The target was a transposase from Actinomycetota, represented by a sequence that may cover only one domain. Its binding site was largely helical, with leucine and valine side chains lying among acidic and basic residues.

Target sequence: MSRKRRSFTTEYKVDAAHRVIDSGRSIAEVARDLGLNEGLLGRWVADERRRLDAARREGDEPLTAVERDELARLRRQVADQEKDIAFLKKASAYFAANHQR

Starting nanobody (VHH): QVQLQESGGGLVQSGGSLRLSCAASRNAPIFFLMGWYRQAPGNQRELVASINLEGSATYVDSVKGRFTISRDIAENTVYLQMNSLNPEDTAVYYCKGLELRGPIVLQYWGKGTQVTVSS

In silico complex, binder last:
Amino acid sequence: MSRKRRSFTTEYKVDAAHRVIDSGRSIAEVARDLGLNEGLLGRWVADERRRLDAARREGDEPLTAVERDELARLRRQVADQEKDIAFLKKASAYFAANHQR
Amino acid sequence: QVQLQESGGGLVQSGGSLRLSCAASRNAPIFFLMGWYRQAPGNQRELVASINLEGSATYVDSVKGRFTISRDIAENTVYLQMNSLNPEDTAVYYCKGLELRGPIVLQYWGKGTQVTVSS
Repeated sequence: MSRKRRSFTTEYKVDAAHRVIDSGRSIAEVARDLGLNEGLLGRWVADERRRLDAARREGDEPLTAVERDELARLRRQVADQEKDIAFLKKASAYFAANHQR
Repeated sequence: QVQLQESGGGLVQSGGSLRLSCAASRNAPIFFLMGWYRQAPGNQRELVASINLEGSATYVDSVKGRFTISRDIAENTVYLQMNSLNPEDTAVYYCKGLELRGPIVLQYWGKGTQVTVSS
């Protein structure tokens, strides 16, 4: 009668939600890419938005200069890593296409 | 749900030492920057020391050479070794962690621990 649903870690749910929140991709697109039900991912996105809004209200002090400097450094590092990932994705697709020949 | 828990505060004589600890709860995220802040009565809360994931530390001038911040990433814990304490160090000391989630910075504060330095 009752079938247990797959359990997902909190970290996986948050990461999946951020694929929508951070990129502007639709819930449908991300759900398809991850093999998830749209309704399920939609709930995770809503839950994560509420968590972020609540945390922002509770910790809404201006960052110090030291904190801003470290944030800027980290954002540059992430941007560089994203460029590396995009390049590796293109290279992998190229090798996959050549291998099919 | 995410909690930062300070310990190690108390009453100490001038010239003495204390070691503060701040443990993050087991469900806490990885913080890209952790730090110690203090607030004396009638003053604004001020940065004392911070430490990033690479172990680079920054200190306010008034504590350089006396205080040492350190971090155990595996235990998700940050420490402040305070030496050569003087009465001007009397304050509530707060632990803070910063989480980066996409474009959003989330700030997490501990409840604070009292440090009182008697002359």

All structures and outcomes were computed rather than measured, with binding predicted from a model's assessment of the interface. Residues were numbered sequentially along each chain, without an antibody numbering scheme. Every mutation was made in the nanobody, and each mutant was compared with the baseline, the best design up to that point.

## Mutant 1

L33Q and N52S changed residues that met target Glu70, with Leu33 also touching Glu67. In CDR3, I104A and V105L replaced side chains resting against target Leu52 and against Leu63 and Leu71, respectively. The mutant ranked worse. It could not be placed reliably on the target, leaving the cause unresolved.

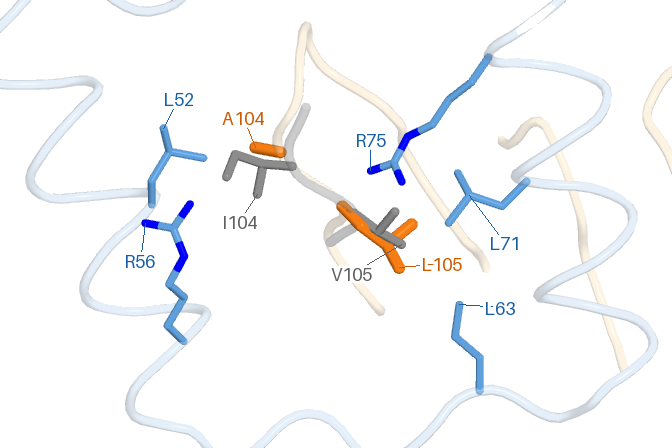
V105L and I104A, with old side chains gray, new ones orange, and target residues including Leu52, Leu63 and Leu71 blue. The close-ups each come from a single predicted structure, whose polar contacts are dashed; some don't hold up in repeat predictions, and the text doesn't count them.

## Mutant 2

F32I, G102D, I104Y and Y108D came together. On the target, Phe32 had covered Glu70, Leu71 and Leu74, Gly102 had grazed Asp22, Ile104 had touched Leu52, and Tyr108 had hydrogen-bonded to Arg51. The result was a poorer predicted binder, with an uncertain orientation. An acid introduced near target Asp22 may have contributed.

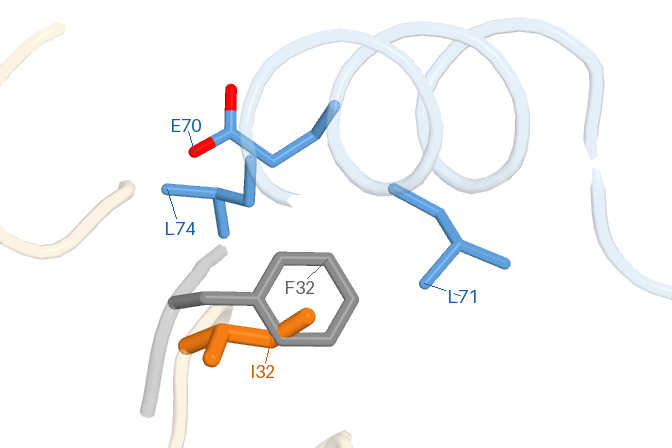
F32I beside target Glu70, Leu71 and Leu74.

## Mutant 3

F32N, facing target Leu71 and Leu74, was combined with E54D and R101K. Binder Glu54 and Arg101 had formed salt bridges with target Arg73 and Asp15, respectively. This combination ranked lower and gave no dependable structure. Both charges were preserved, so altered reach was one possible explanation.

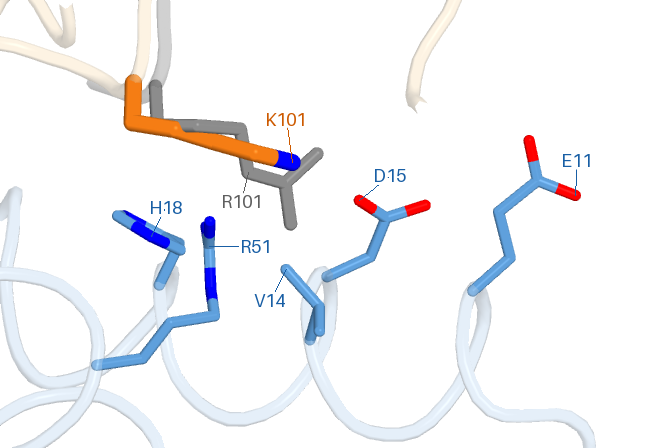
R101K near target Val14, Asp15, His18 and Arg51.

## Mutant 4

E54Y replaced the partner of target Arg73, while T58M, I104Q and V105W changed residues lying against target Val66, Leu52, and the Leu63 and Leu71 pair. Together they were expected to hurt binding. The new contacts could not be established, although lost charge pairing or crowding by tryptophan was plausible.

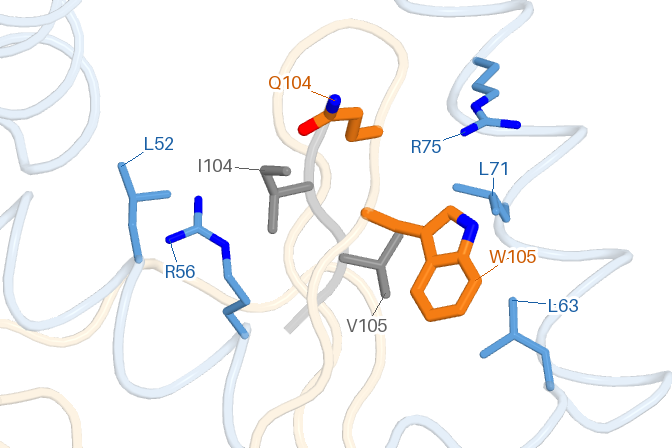
V105W and I104Q with target Leu52, Leu63 and Leu71.

## Mutant 5

S50Y, N52E and I104Y altered a marginal contact with target Val66, a hydrogen bond to Glu70 and a nonpolar contact with Leu52. The mutant ranked below the baseline, and its binding mode was unclear. The new glutamate may have been repelled by target Glu70.

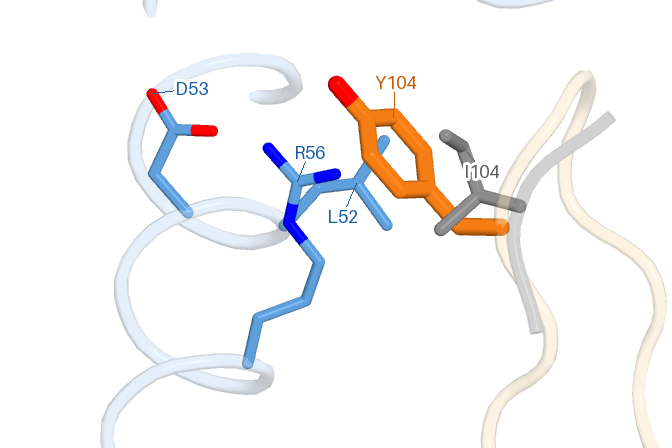
I104Y near target Leu52, Asp53 and Arg56.

## Mutant 6

T58I, G102E and P103I affected residues that had touched target Val66, brushed Asp22 and hydrogen-bonded to Arg75, respectively. The ranking was essentially unchanged, and the baseline was retained.

Binder Ile58 still met Val66, whereas Glu102 found no stable partner. Ile103 kept the bond to Arg75, probably because it involved the binder's backbone. Elsewhere, binder Arg101 lost target Val14 and Asp15, and Leu106 lost target Ala55, without an evident net cost.

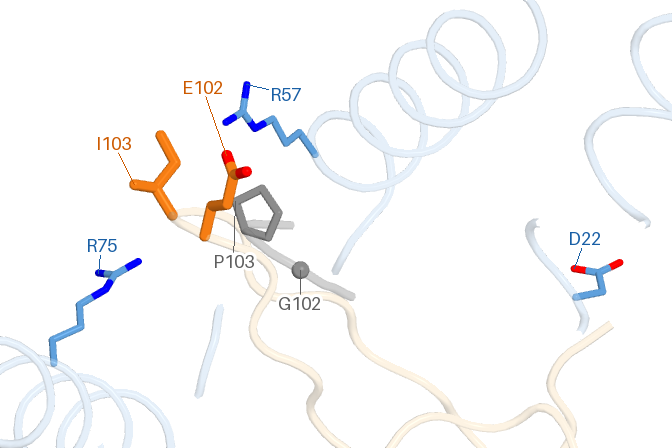
P103I and G102E with target Asp22, Arg57 and Arg75.

## Mutant 7

L98I, L106K and Y108W all fell in CDR3. Leu98 had contacted target Leu63 and Glu67, Leu106 had lain against target Leu52 and Ala55, and Tyr108 had bonded to target Arg51. Predicted binding was poorer, and no trustworthy arrangement emerged. Lysine may have suited the nonpolar patch badly, but its effect was not isolated.

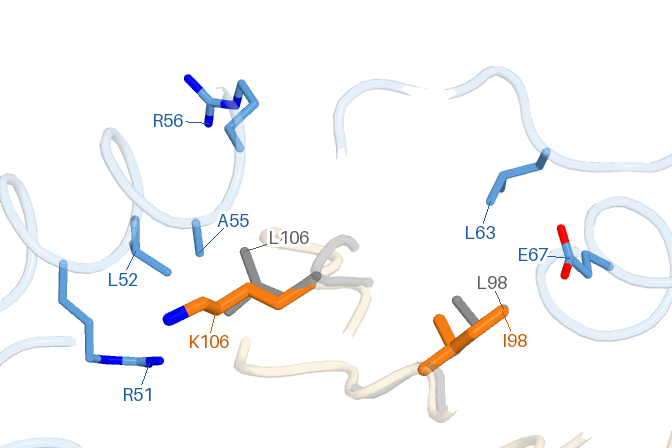
L98I and L106K laid onto the earlier design's pose, near target Leu52, Ala55, Leu63 and Glu67.

## Mutant 8

K96H alone replaced a lysine that lay along target Glu67 and formed a salt bridge with it. The mutant ranked worse. Although its geometry was uncertain, histidine is shorter and mostly uncharged at neutral pH, so it probably could not sustain the ion pair.

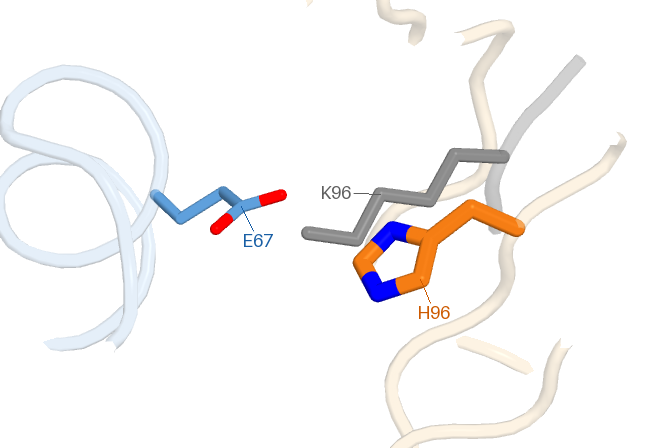
K96H opposite target Glu67.

## Mutant 9

T58F, G102N and I104L changed residues near target Val66, Asp22 and Leu52. They were joined by Q107W, where the glutamine had touched target Leu63 and bonded to the backbone of Glu61. This mutant ranked higher and became the baseline.

Binder Trp107 spread across the target loop at Arg56, Arg57, Glu58, Glu61 and Leu63, hydrogen-bonding to Glu61 and pairing backbones with Arg56. Phe58 stayed against target Val66, while Asn102 and Leu104 made little contact. Binder Val2, Tyr108 and Trp109 gained contacts as Leu98 and Leu100 lost some. The broad indole ring was a likely contributor, though the mutations were not tested separately.

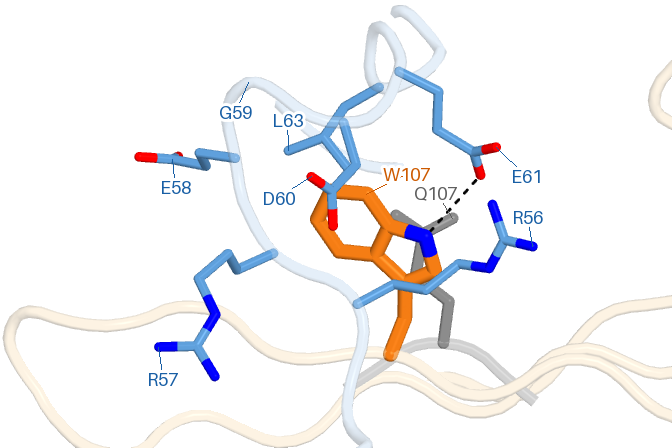
Q107W with target Arg56, Arg57, Glu58, Glu61 and Leu63.

## Mutant 10

N27Y, P29S and F32N remodelled CDR1. Asn27 and Pro29 had only skimmed the target near Thr10, whereas Phe32 had covered target Glu70, Leu71 and Leu74. The result was a better predicted binder, and all three mutations were carried forward.

Tyr27 reached target Asp47, Ser29 remained peripheral, and Asn32 retained only target Leu74. Binder Leu98 and Leu100 now met target Leu71, and Tyr108 bonded to the backbone of target Arg51. A closer fit of CDR3 may have offset the missing phenyl ring.

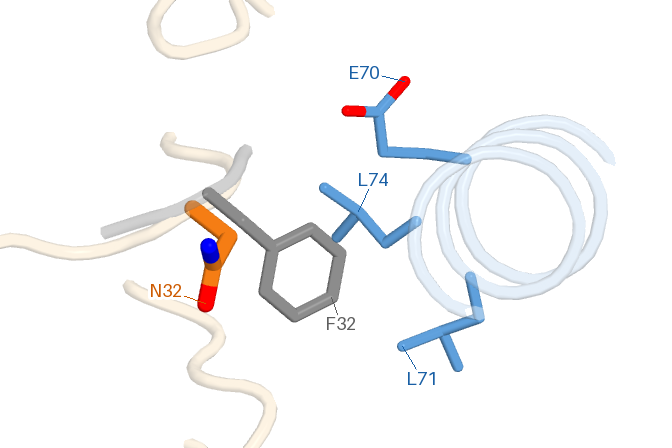
F32N beside target Glu70, Leu71 and Leu74.

## Mutant 11

The reversions Y27N and W107Q accompanied A57T and L106I. Tyr27 had touched target Asp47, Trp107 had spanned the target loop, and Leu106 had met target Ala55 and Arg57; binder Ala57 had no consistent partner. The mutant ranked far worse and could not be positioned with confidence. Removal of the tryptophan's extensive contacts offered a plausible, unproven explanation.

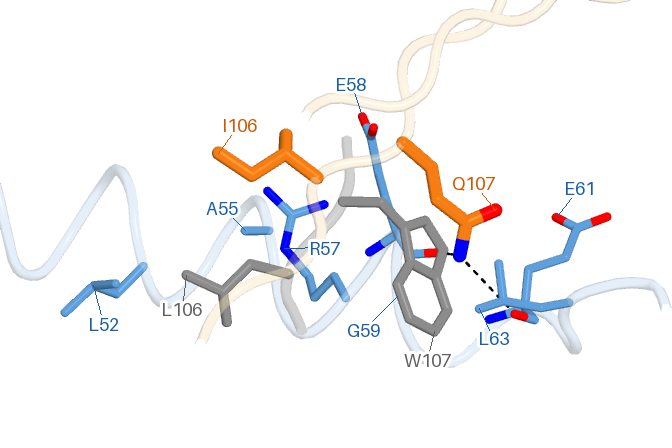
W107Q and L106I near target Ala55, Arg57, Glu61 and Leu63.

## Mutant 12

N32S changed a residue touching target Leu74, while E99M and R101Q replaced the salt-bridge partners of target Arg51 and Asp15. Binder Arg101 had also bonded to target His18. These mutations were expected to hurt binding substantially.

The nanobody shifted on the target. Ser32 kept its contact, but Met99 merely grazed target Asp22, and Gln101 moved to target Ile21. Binder Leu100, Val105 and Leu106 lost contacts as others formed around target His18, Asp22 and Ser23. The salt bridges may therefore have helped hold CDR3 in register.

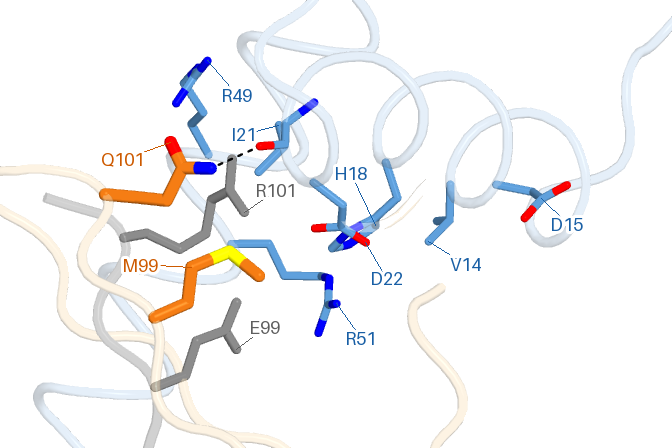
R101Q and E99M with target Asp15, His18, Ile21, Asp22 and Arg51.

## Mutant 13

L100D replaced a leucine nestled against target Leu71, Leu74 and Arg75. It ranked lower. Asp100 formed a salt bridge with Arg75 and still touched Leu71, but no longer reached Leu74. The ion pair apparently did not repay the cost of placing a charge against a nonpolar surface.

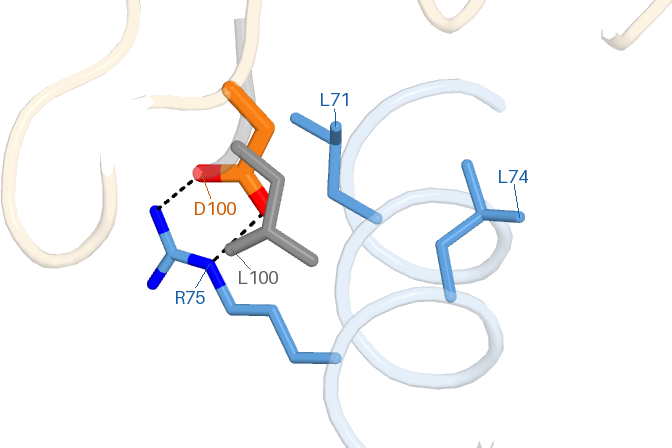
L100D among target Leu71, Leu74 and Arg75.

## Mutant 14

L104K changed a leucine that only brushed target Arg57. The mutant ranked better and was adopted as the baseline. Lys104 had no persistent target partner, so local contacts did not explain the gain. Farther away, binder Ser29 acquired a hydrogen bond to target Glu11, and Ile30 settled against target Thr10 and Val14. Lysine may simply have suited an exposed position.

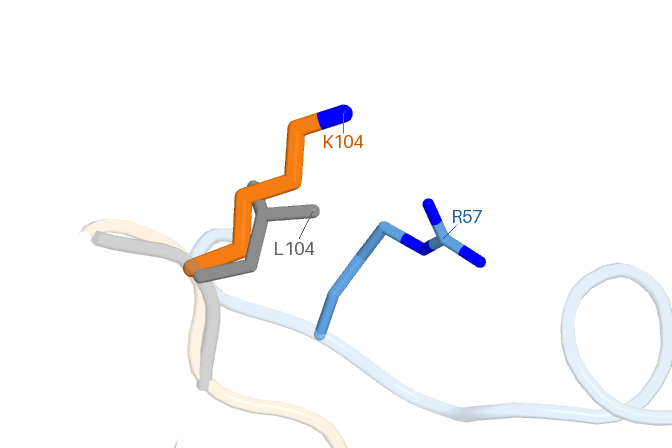
L104K near target Arg57.

## Mutant 15

Y27G, V105L, L106I and Y108W were introduced together. Tyr27 had rested against target Thr10 and Arg51, Val105 against Leu71, and Leu106 against Ala55 and Arg57. Tyr108 had bonded to target Arg51 while covering Ala54 and Ala55. This was a much poorer predicted binder, with no well-defined placement. Loss of either tyrosine or altered aliphatic branching could have spoiled the fit.

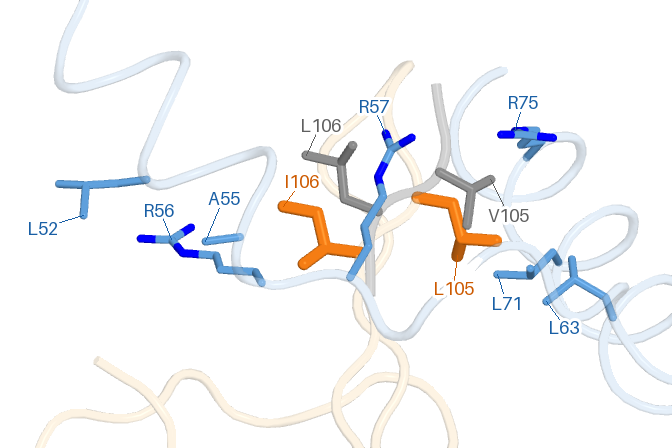
V105L and L106I with target Ala55, Arg57, Leu63 and Leu71.

## Mutant 16

N102E changed a residue at the margin of target Arg75 and Val78, while L106I and Y108H altered those covering target Arg51, Ala54, Ala55 and Arg57. The mutant ranked far lower, and its contacts could not be assigned reliably. Histidine may have lacked the tyrosine's reach, although L106I, shared with mutants 11 and 15, was also suspect.

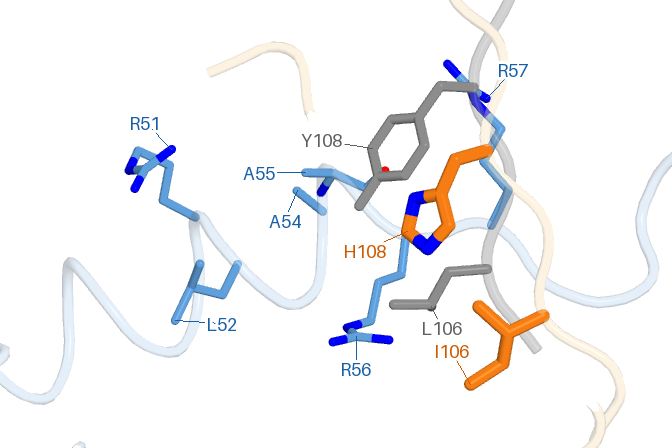
Y108H and L106I near target Arg51, Ala54, Ala55 and Arg57.

## The resulting design and its interface

Mutant 14 was the best design overall, carrying N27Y, P29S, F32N, T58F, G102N, I104K and Q107W relative to the start. It ranked far higher than the starting nanobody, and its interface was predicted with moderate confidence.

Final sequence: QVQLQESGGGLVQSGGSLRLSCAASRYASIFNLMGWYRQAPGNQRELVASINLEGSAFYVDSVKGRFTISRDIAENTVYLQMNSLNPEDTAVYYCKGLELRNPKVLWYWGKGTQVTVSS

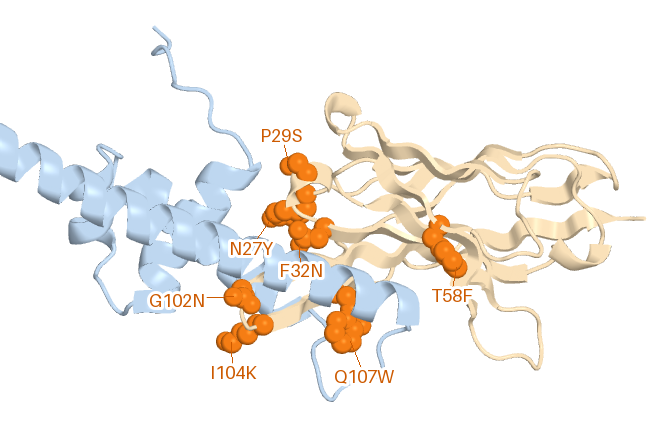
The final complex, with the target pale blue, the binder pale orange and side chains differing from the start shown as orange spheres.

The predictions favored an interface carried mainly by CDR3. Binder Leu98, Leu100 and Val105 supplied aliphatic side chains around target Leu71, while Leu106 and the aromatic Trp107 and Tyr108 covered the target from Arg51 to Leu63. Complementary charges flanked these patches, pairing binder Lys96, Glu99, Arg101 and Glu54 with target Glu67, Arg51, Asp15 and Arg73, respectively. Binder position 58 accepted larger hydrophobic residues, and in the later designs positions 32 and 104 accommodated asparagine and lysine.

The clearest changes to avoid were histidine in place of binder Lys96 and aspartate in place of Leu100. Combined mutations also argued, less directly, against neutralizing Glu99 and Arg101 or disturbing binder residues 106 to 108. Overall, the predictions favored nonpolar side chains on the target's leucines, a broad aromatic ring along its loop, and long charged side chains opposite its charged helical residues.